A binder for the uncharacterized Escherichia coli O6:H1 protein YghW had to cover hydrophobic side chains while accommodating the charges beside them. The mostly helical site mixed phenylalanine, leucine and methionine with lysine, arginine, aspartate and glutamate, and burying such charges without a partner is costly.

Target sequence: MNNHFGKGLMAGLKATHADSAVNVTKFCADYKRGFVLGYSHRMYEKTGDRQLSAWEAGILTRRYGLDKEMVMDFFRENNSCSTLRFFMAGYRLEN

Starting minibinder, 88 residues: MSEEEAKEILERLYRFLLGGKEFKNEEEAKAEFRRLVEKEAEEEGDESEEEREEEVQQLLELYRLFKEGRFEEITAEQFRAMMRLSRR

Predicted complex (target, then binder):
Amino acid sequence: MNNHFGKGLMAGLKATHADSAVNVTKFCADYKRGFVLGYSHRMYEKTGDRQLSAWEAGILTRRYGLDKEMVMDFFRENNSCSTLRFFMAGYRLEN
Amino acid sequence: MSEEEAKEILERLYRFLLGGKEFKNEEEAKAEFRRLVEKEAEEEGDESEEEREEEVQQLLELYRLFKEGRFEEITAEQFRAMMRLSRR
Repeated sequence: MNNHFGKGLMAGLKATHADSAVNVTKFCADYKRGFVLGYSHRMYEKTGDRQLSAWEAGILTRRYGLDKEMVMDFFRENNSCSTLRFFMAGYRLEN
Repeated sequence: MSEEEAKEILERLYRFLLGGKEFKNEEEAKAEFRRLVEKEAEEEGDESEEEREEEVQQLLELYRLFKEGRFEEITAEQFRAMMRLSRR
């Protein structure tokens, strides 16, 4: 089996817009996990804003129906600014 | 996704991780990854020696994927190790 995480990651790194929850229902959780992280990283590359990118990752994690534990360990309470706190804020705000 | 698009993305990640640095061989790459992982762990204090060694191995595997152009083979563990080092 090919690496679904890697395929999602590459799609997210390329994406200009996050897909709706309906459009991603056909993909497995590992692909969606990769997409969220790739999209978040692309946002960081474009904006330089680690907190905004973590916040967006939280939003997409909730939107795609993923358990937060699948994604949250990519964000840490460390250094000068917590990215984990922003991830959780996005996750909590998304309906 | 075309192979050209994937190669461009992979080069973006390579440049992001390494700042464009190239190594003469894998021993140099491993030494640099160990230095970076140990520096990050020293600042955060949140990983065992075994966990740090695992991260070094994941980064070395990721480096091999970059060099070989194997863009869809990046694993979550490799990407996590990279993201941990990219924090500022």

All structures and outcomes here were computed predictions, and none was measured at the bench. Each variant was built on, and compared with, the best design up to that point, called the parent.

In comparison to the parent, the binder carrying phenylalanine 79 to tyrosine showed a slight gain in predicted affinity. In helix 4, the ring still lay against target Phe5, Leu9, Leu37 and Phe74, but it left His41. Tyrosine keeps the aromatic face that suits such a hydrophobic patch. The whole pose shifted, rearranging contacts at the binder's N-terminus, so the gain may not have come from the hydroxyl directly. Tyr79 was kept.

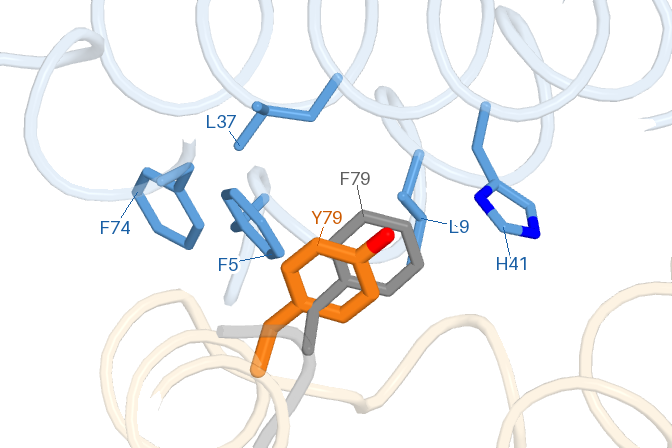
Phenylalanine 79 to tyrosine, with the old side chain gray, the new one orange, and target Phe5, Leu9, Leu37, His41 and Phe74 blue. The close-ups each come from a single predicted structure, whose polar contacts are dashed; the discussion ignores those that don't recur across predictions.

The predicted outcome of glutamate 3 to tryptophan with alanine 76 to tryptophan was a loss of binding. In helix 1, position 3 traded a salt bridge to target Lys14 for packing against Met10. In helix 4, Trp76 reached beyond target Phe5 to Met70 and Phe74. Binder Met1 and Glu73 lost backbone hydrogen bonds. The polar losses may have outweighed the added packing, but neither mutation was tested alone, and both were dropped.

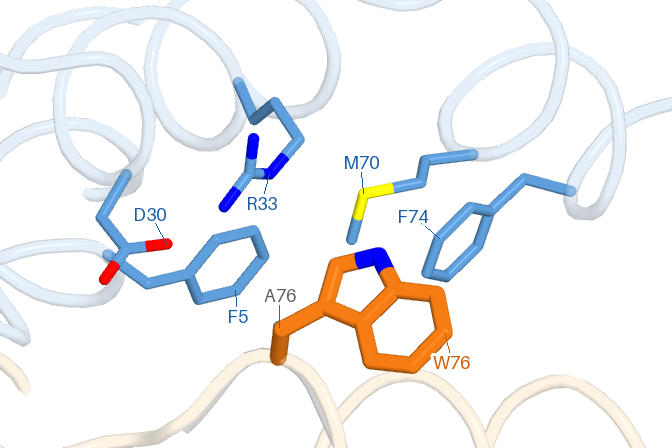
Alanine 76 to tryptophan, with target Phe5, Asp30, Arg33, Met70 and Phe74.

Against the parent, the variant with arginine 80 to methionine and arginine 88 to tyrosine tied on predicted affinity. Met80 in helix 4 removed a positive charge near target Arg33 and rested on Asp73 and Phe74. The binder's C-terminal residue, previously without a steady partner, now met target His41, Tyr44 and Arg50 and made backbone hydrogen bonds. These favorable-looking contacts did not explain the tie, and the parent stayed.

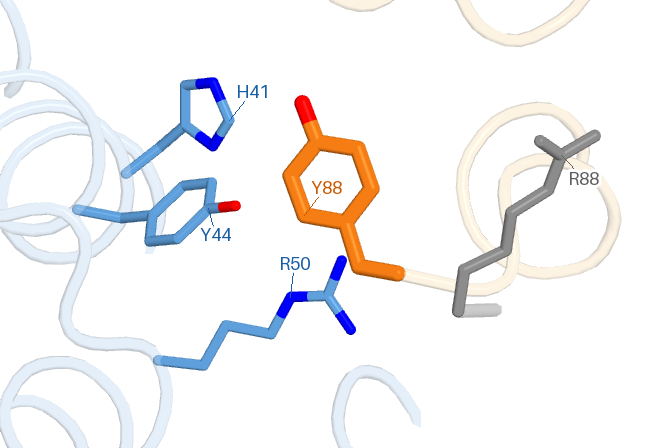
Arginine 88 to tyrosine, with target His41, Tyr44 and Arg50.

The binder with methionine 1 to glycine was expected to bind more avidly than the parent. Binder Met1 had lain against target Lys14 and Arg42, with a backbone hydrogen bond to Lys14, whereas Gly1 only grazed that area. Binder Glu5 gained a salt bridge to target Arg42. Removing the bulky terminal side chain plausibly freed the arginine for a charged partner. Gly1 was carried forward.

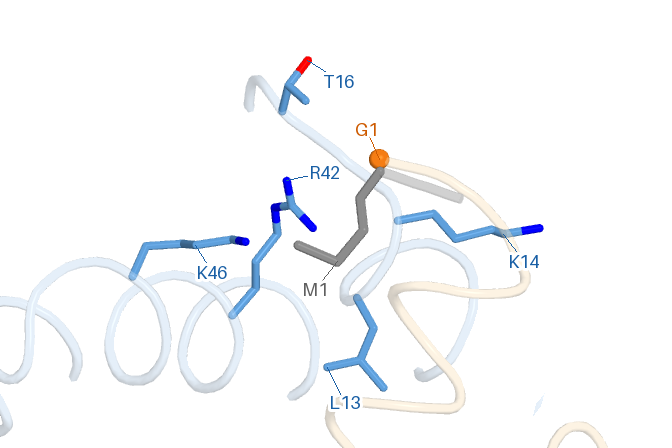
Methionine 1 to glycine, with target Leu13, Lys14, Thr16, Arg42 and Lys46.

The modelled affinity of the isoleucine 74 to valine variant, set against the parent, came out behind. This loop residue kept its backbone hydrogen bonds to target Asn3 and Gly6 but no longer reached Leu9. Nearby, binder Phe71 lost contact with target Met10, and binder Glu72 with target Lys7. Isoleucine's extra carbon probably helped seat the whole loop, and Ile74 was retained.

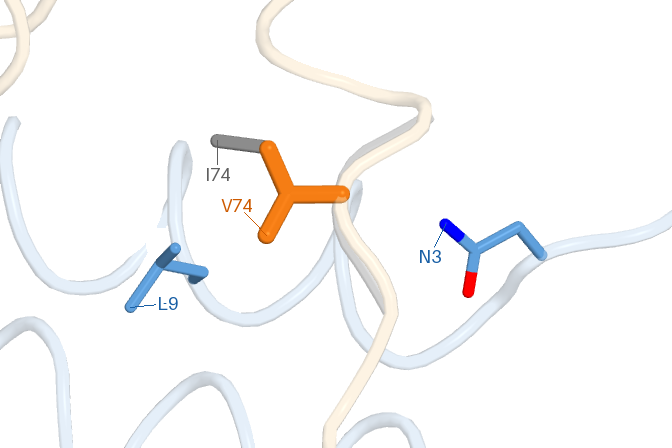
Isoleucine 74 to valine, with target Asn3 and Leu9.

Phenylalanine 23 to alanine with leucine 85 to isoleucine seemed binding-neutral in the prediction. Neither position, one in a loop and the other in helix 4, touched the target consistently before or after, which likely explained the small effect. Neither mutation was kept.

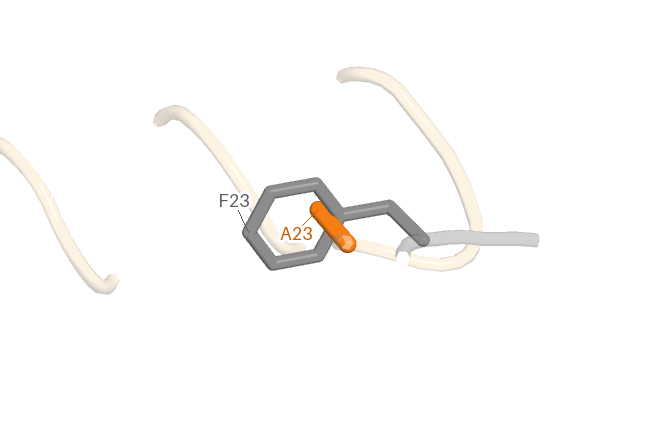
Phenylalanine 23 to alanine, with no target residue near enough to draw.

In comparison to the parent, the binder carrying lysine 7 to arginine, leucine 13 to isoleucine and glutamate 73 to asparagine showed no real change in computed affinity. The conservative helix 1 mutations preserved their contacts, position 7 skimming target Met10 and position 13 resting on target His41. In the loop, Asn73 gained a hydrogen bond to target Asn2, while binder Ile74 lost one to target Asn3. Gains and losses may have cancelled, and the parent stood.

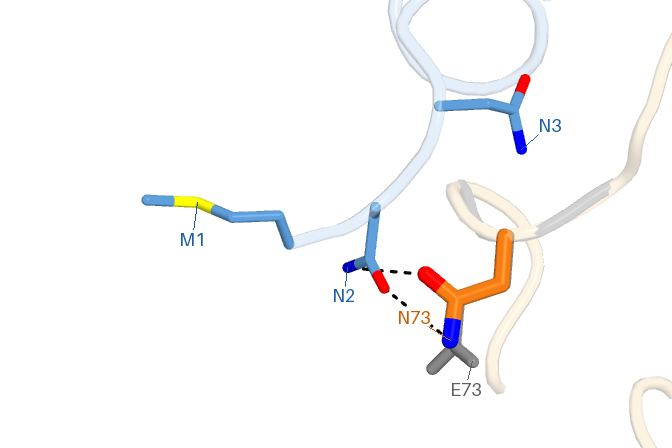
Glutamate 73 to asparagine, with target Met1, Asn2 and Asn3.

The predicted outcome of isoleucine 9 to asparagine was a loss of binding. From helix 1, Ile9 had pressed against target Leu13 and Glu45, but asparagine reached only Glu45. The salt bridge from binder Glu5 to target Arg42 also disappeared. A polar amide was presumably a poor partner for leucine, and asparagine also tends to weaken helices. Ile9 remained.

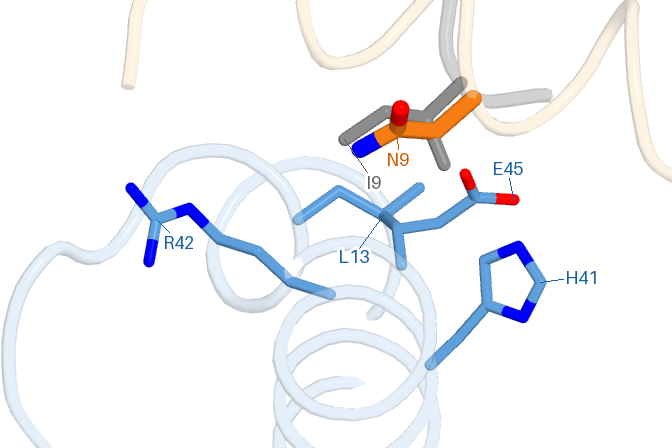
Isoleucine 9 to asparagine, with target Leu13, His41, Arg42 and Glu45.

Against the parent, the alanine 76 to proline variant tied on modelled affinity. Proline kept the contact with target Phe5 and added Arg33. Position 76 lay at the start of helix 4, where proline is usually tolerated, but its small ring perhaps covered too little extra surface to matter. It was not adopted.

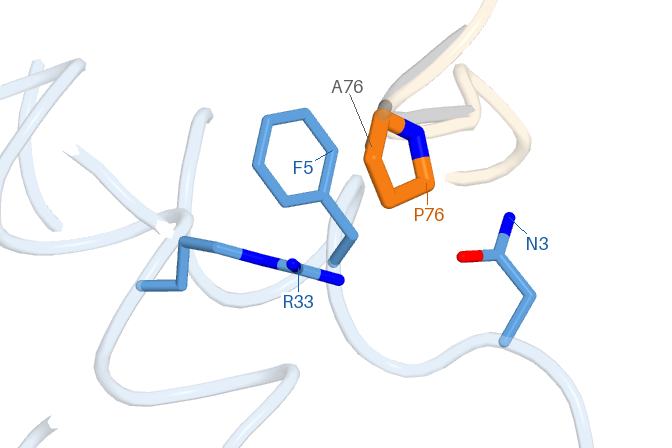
Alanine 76 to proline, with target Asn3, Phe5 and Arg33.

The binder with glutamate 5 to glutamine, leucine 10 to tyrosine and arginine 87 to glutamine was expected to bind far less avidly than the parent. In helix 1, neutral Gln5 gave up salt bridges to target Arg42 and Lys46, and the larger Tyr10 met target Leu9 and Met10 instead of Leu13. Binder Ala6 also lost its packing. In helix 4, Gln87 stayed against target Arg76 without the like charge and changed hydrogen-bond partners. Disruption along helix 1 was a plausible cause, though no single mutation could be blamed. All three were discarded.

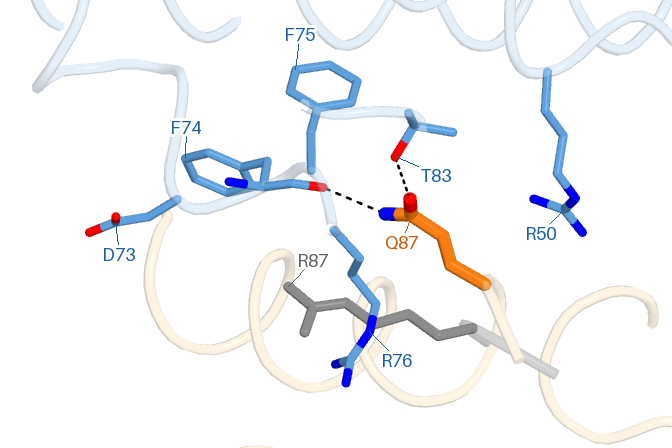
Arginine 87 to glutamine, with target Arg50, Asp73, Phe74, Phe75, Arg76 and Thr83.

With isoleucine 9 to leucine, glutamate 11 to lysine and methionine 83 to valine, predicted affinity came out behind the parent's. Binder Leu9 kept target Leu13 and Glu45 and added Arg42. Position 11, also in helix 1, had no steady partner either way, while position 83 in helix 4 went from none to a light touch on target Phe74. The contacts did not account for the loss, and the parent was unchanged.

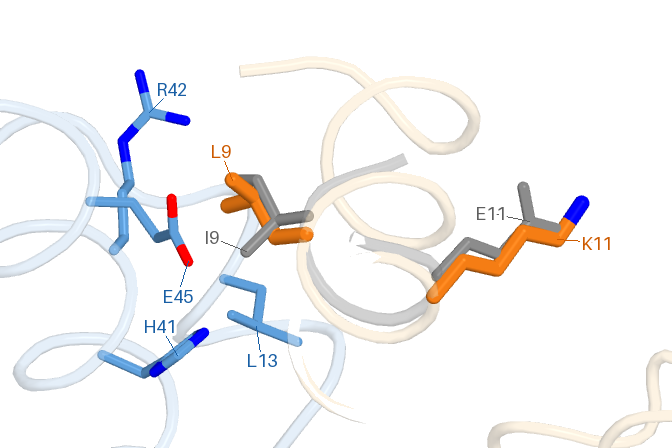
Isoleucine 9 to leucine and glutamate 11 to lysine, with target Leu13, His41, Arg42 and Glu45.

Arginine 52 to lysine seemed binding-neutral as modelled. This helix 3 position made no lasting target contact with either side chain, and its positive charge was conserved, so the target presumably saw little difference. Arg52 stayed.

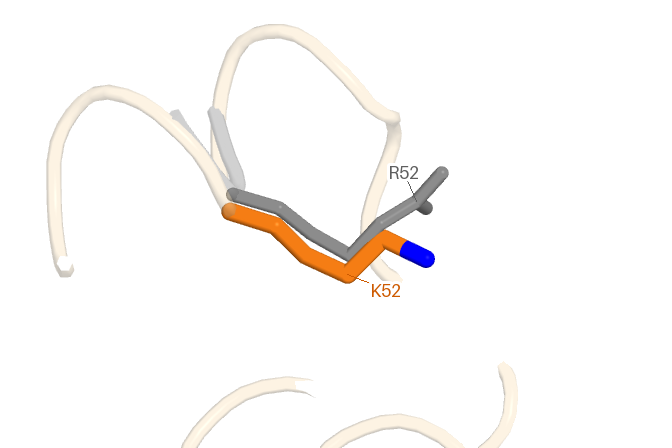
Arginine 52 to lysine, with no target residue within drawing range.

In comparison to the parent, the binder carrying glutamate 43 to leucine and alanine 76 to phenylalanine showed a slight gain in predicted affinity. Position 43 in helix 2 had no steady target contact in either form. Where Ala76 had met only target Phe5, Phe76 also met Arg33, Met70 and Phe74. That aromatic packing was the likelier contributor, although it was not isolated, and tryptophan had made similar contacts in a variant that fared worse. Both mutations were carried forward.

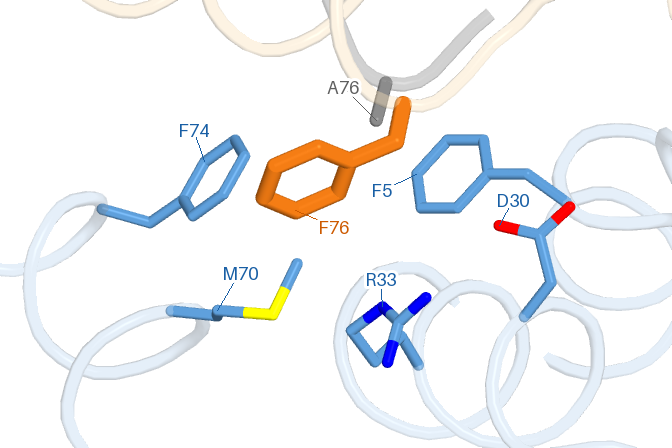
Alanine 76 to phenylalanine, with target Phe5, Asp30, Arg33, Met70 and Phe74.

The computed outcome of threonine 75 to serine was no real change in binding. Both residues, in the loop just before helix 4, only brushed target Asn3 and Phe5. Serine kept the hydroxyl, and threonine's methyl group apparently added little. The parent retained Thr75.

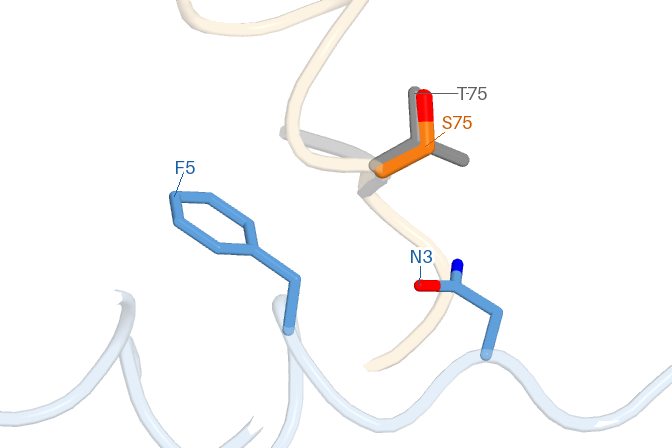
Threonine 75 to serine, with target Asn3 and Phe5.

Against the parent, the threonine 75 to tyrosine variant lost heavily on predicted affinity. Threonine had lightly touched target Asn3 and Phe5, but the variant could not be placed on the target reliably, so its contacts were unknown. The large ring may have crowded the loop, or the small hydroxyl shared by threonine and serine may have been needed to cap helix 4. The mutation was dropped.

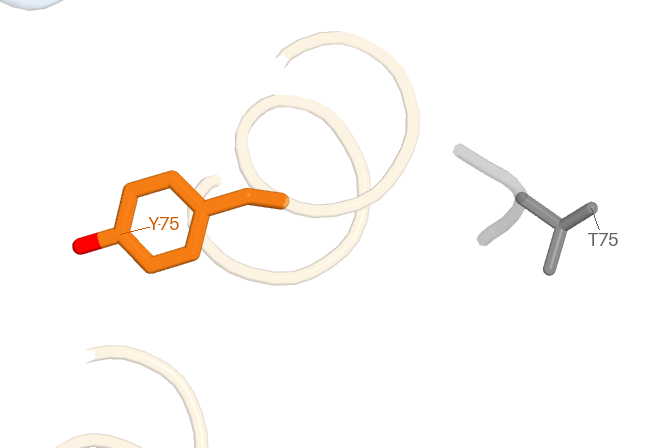
Threonine 75 to tyrosine, with the parent laid onto the variant's pose and no target residue near enough to draw.

The binder with leucine 13 to isoleucine, glutamate 40 to tyrosine and tyrosine 63 to histidine was expected to bind slightly more avidly than the parent. Binder Ile13 rested on target His41 as leucine had, and it had already appeared in a neutral variant. Positions 40 and 63, in helices 2 and 3, had no steady target partners before or after. The contacts left this small gain unexplained. All three mutations were kept.

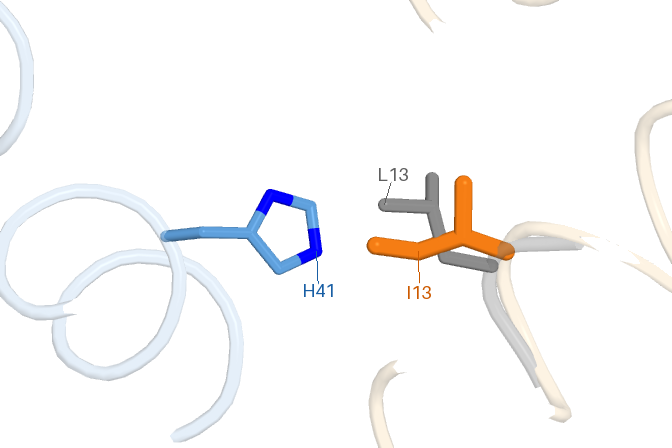
Leucine 13 to isoleucine, with target His41.

That variant was the best overall, with predicted binding far better than the starting design's. It differed from the start by Gly1, Ile13, Tyr40, Leu43, His63, Phe76 and Tyr79.

Final sequence: GSEEEAKEILERIYRFLLGGKEFKNEEEAKAEFRRLVEKYAELEGDESEEEREEEVQQLLELHRLFKEGRFEEITFEQYRAMMRLSRR

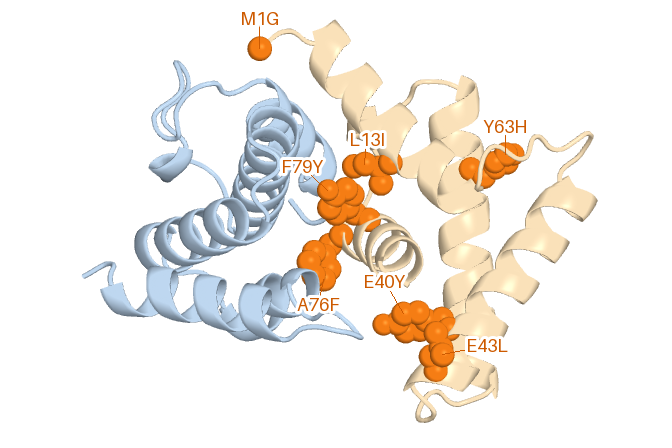
The final complex, with the target pale blue, the binder pale orange and the side chains that differ from the start as orange spheres.

Taken together, the predictions favored hydrophobic packing supported by matched charges. In helix 4, they favored aromatic rings at binder positions 76 and 79, phenylalanine and tyrosine respectively, over the target patch around Phe5 and Phe74. In the preceding loop, they favored isoleucine at 74, long enough to reach target Leu9, and a small residue such as threonine or serine at 75. Along helix 1, aliphatic Ala6, Ile9 and Leu10 covered target Leu13, while either leucine or isoleucine at binder position 13 suited target His41. Binder Glu5, Arg12 and Arg80 paired with target Arg42, Glu45 and Asp73 respectively, and glycine at position 1 appeared to leave room for the first of those pairs.

The predictions disfavored shortening binder Ile74, placing polar asparagine at 9 and placing bulky tyrosine at 75. Variants that removed the acidic side chain at 3 or 5, enlarged Leu10 or put leucine at 9 also fared worse, but each carried other mutations, so those cautions were less certain.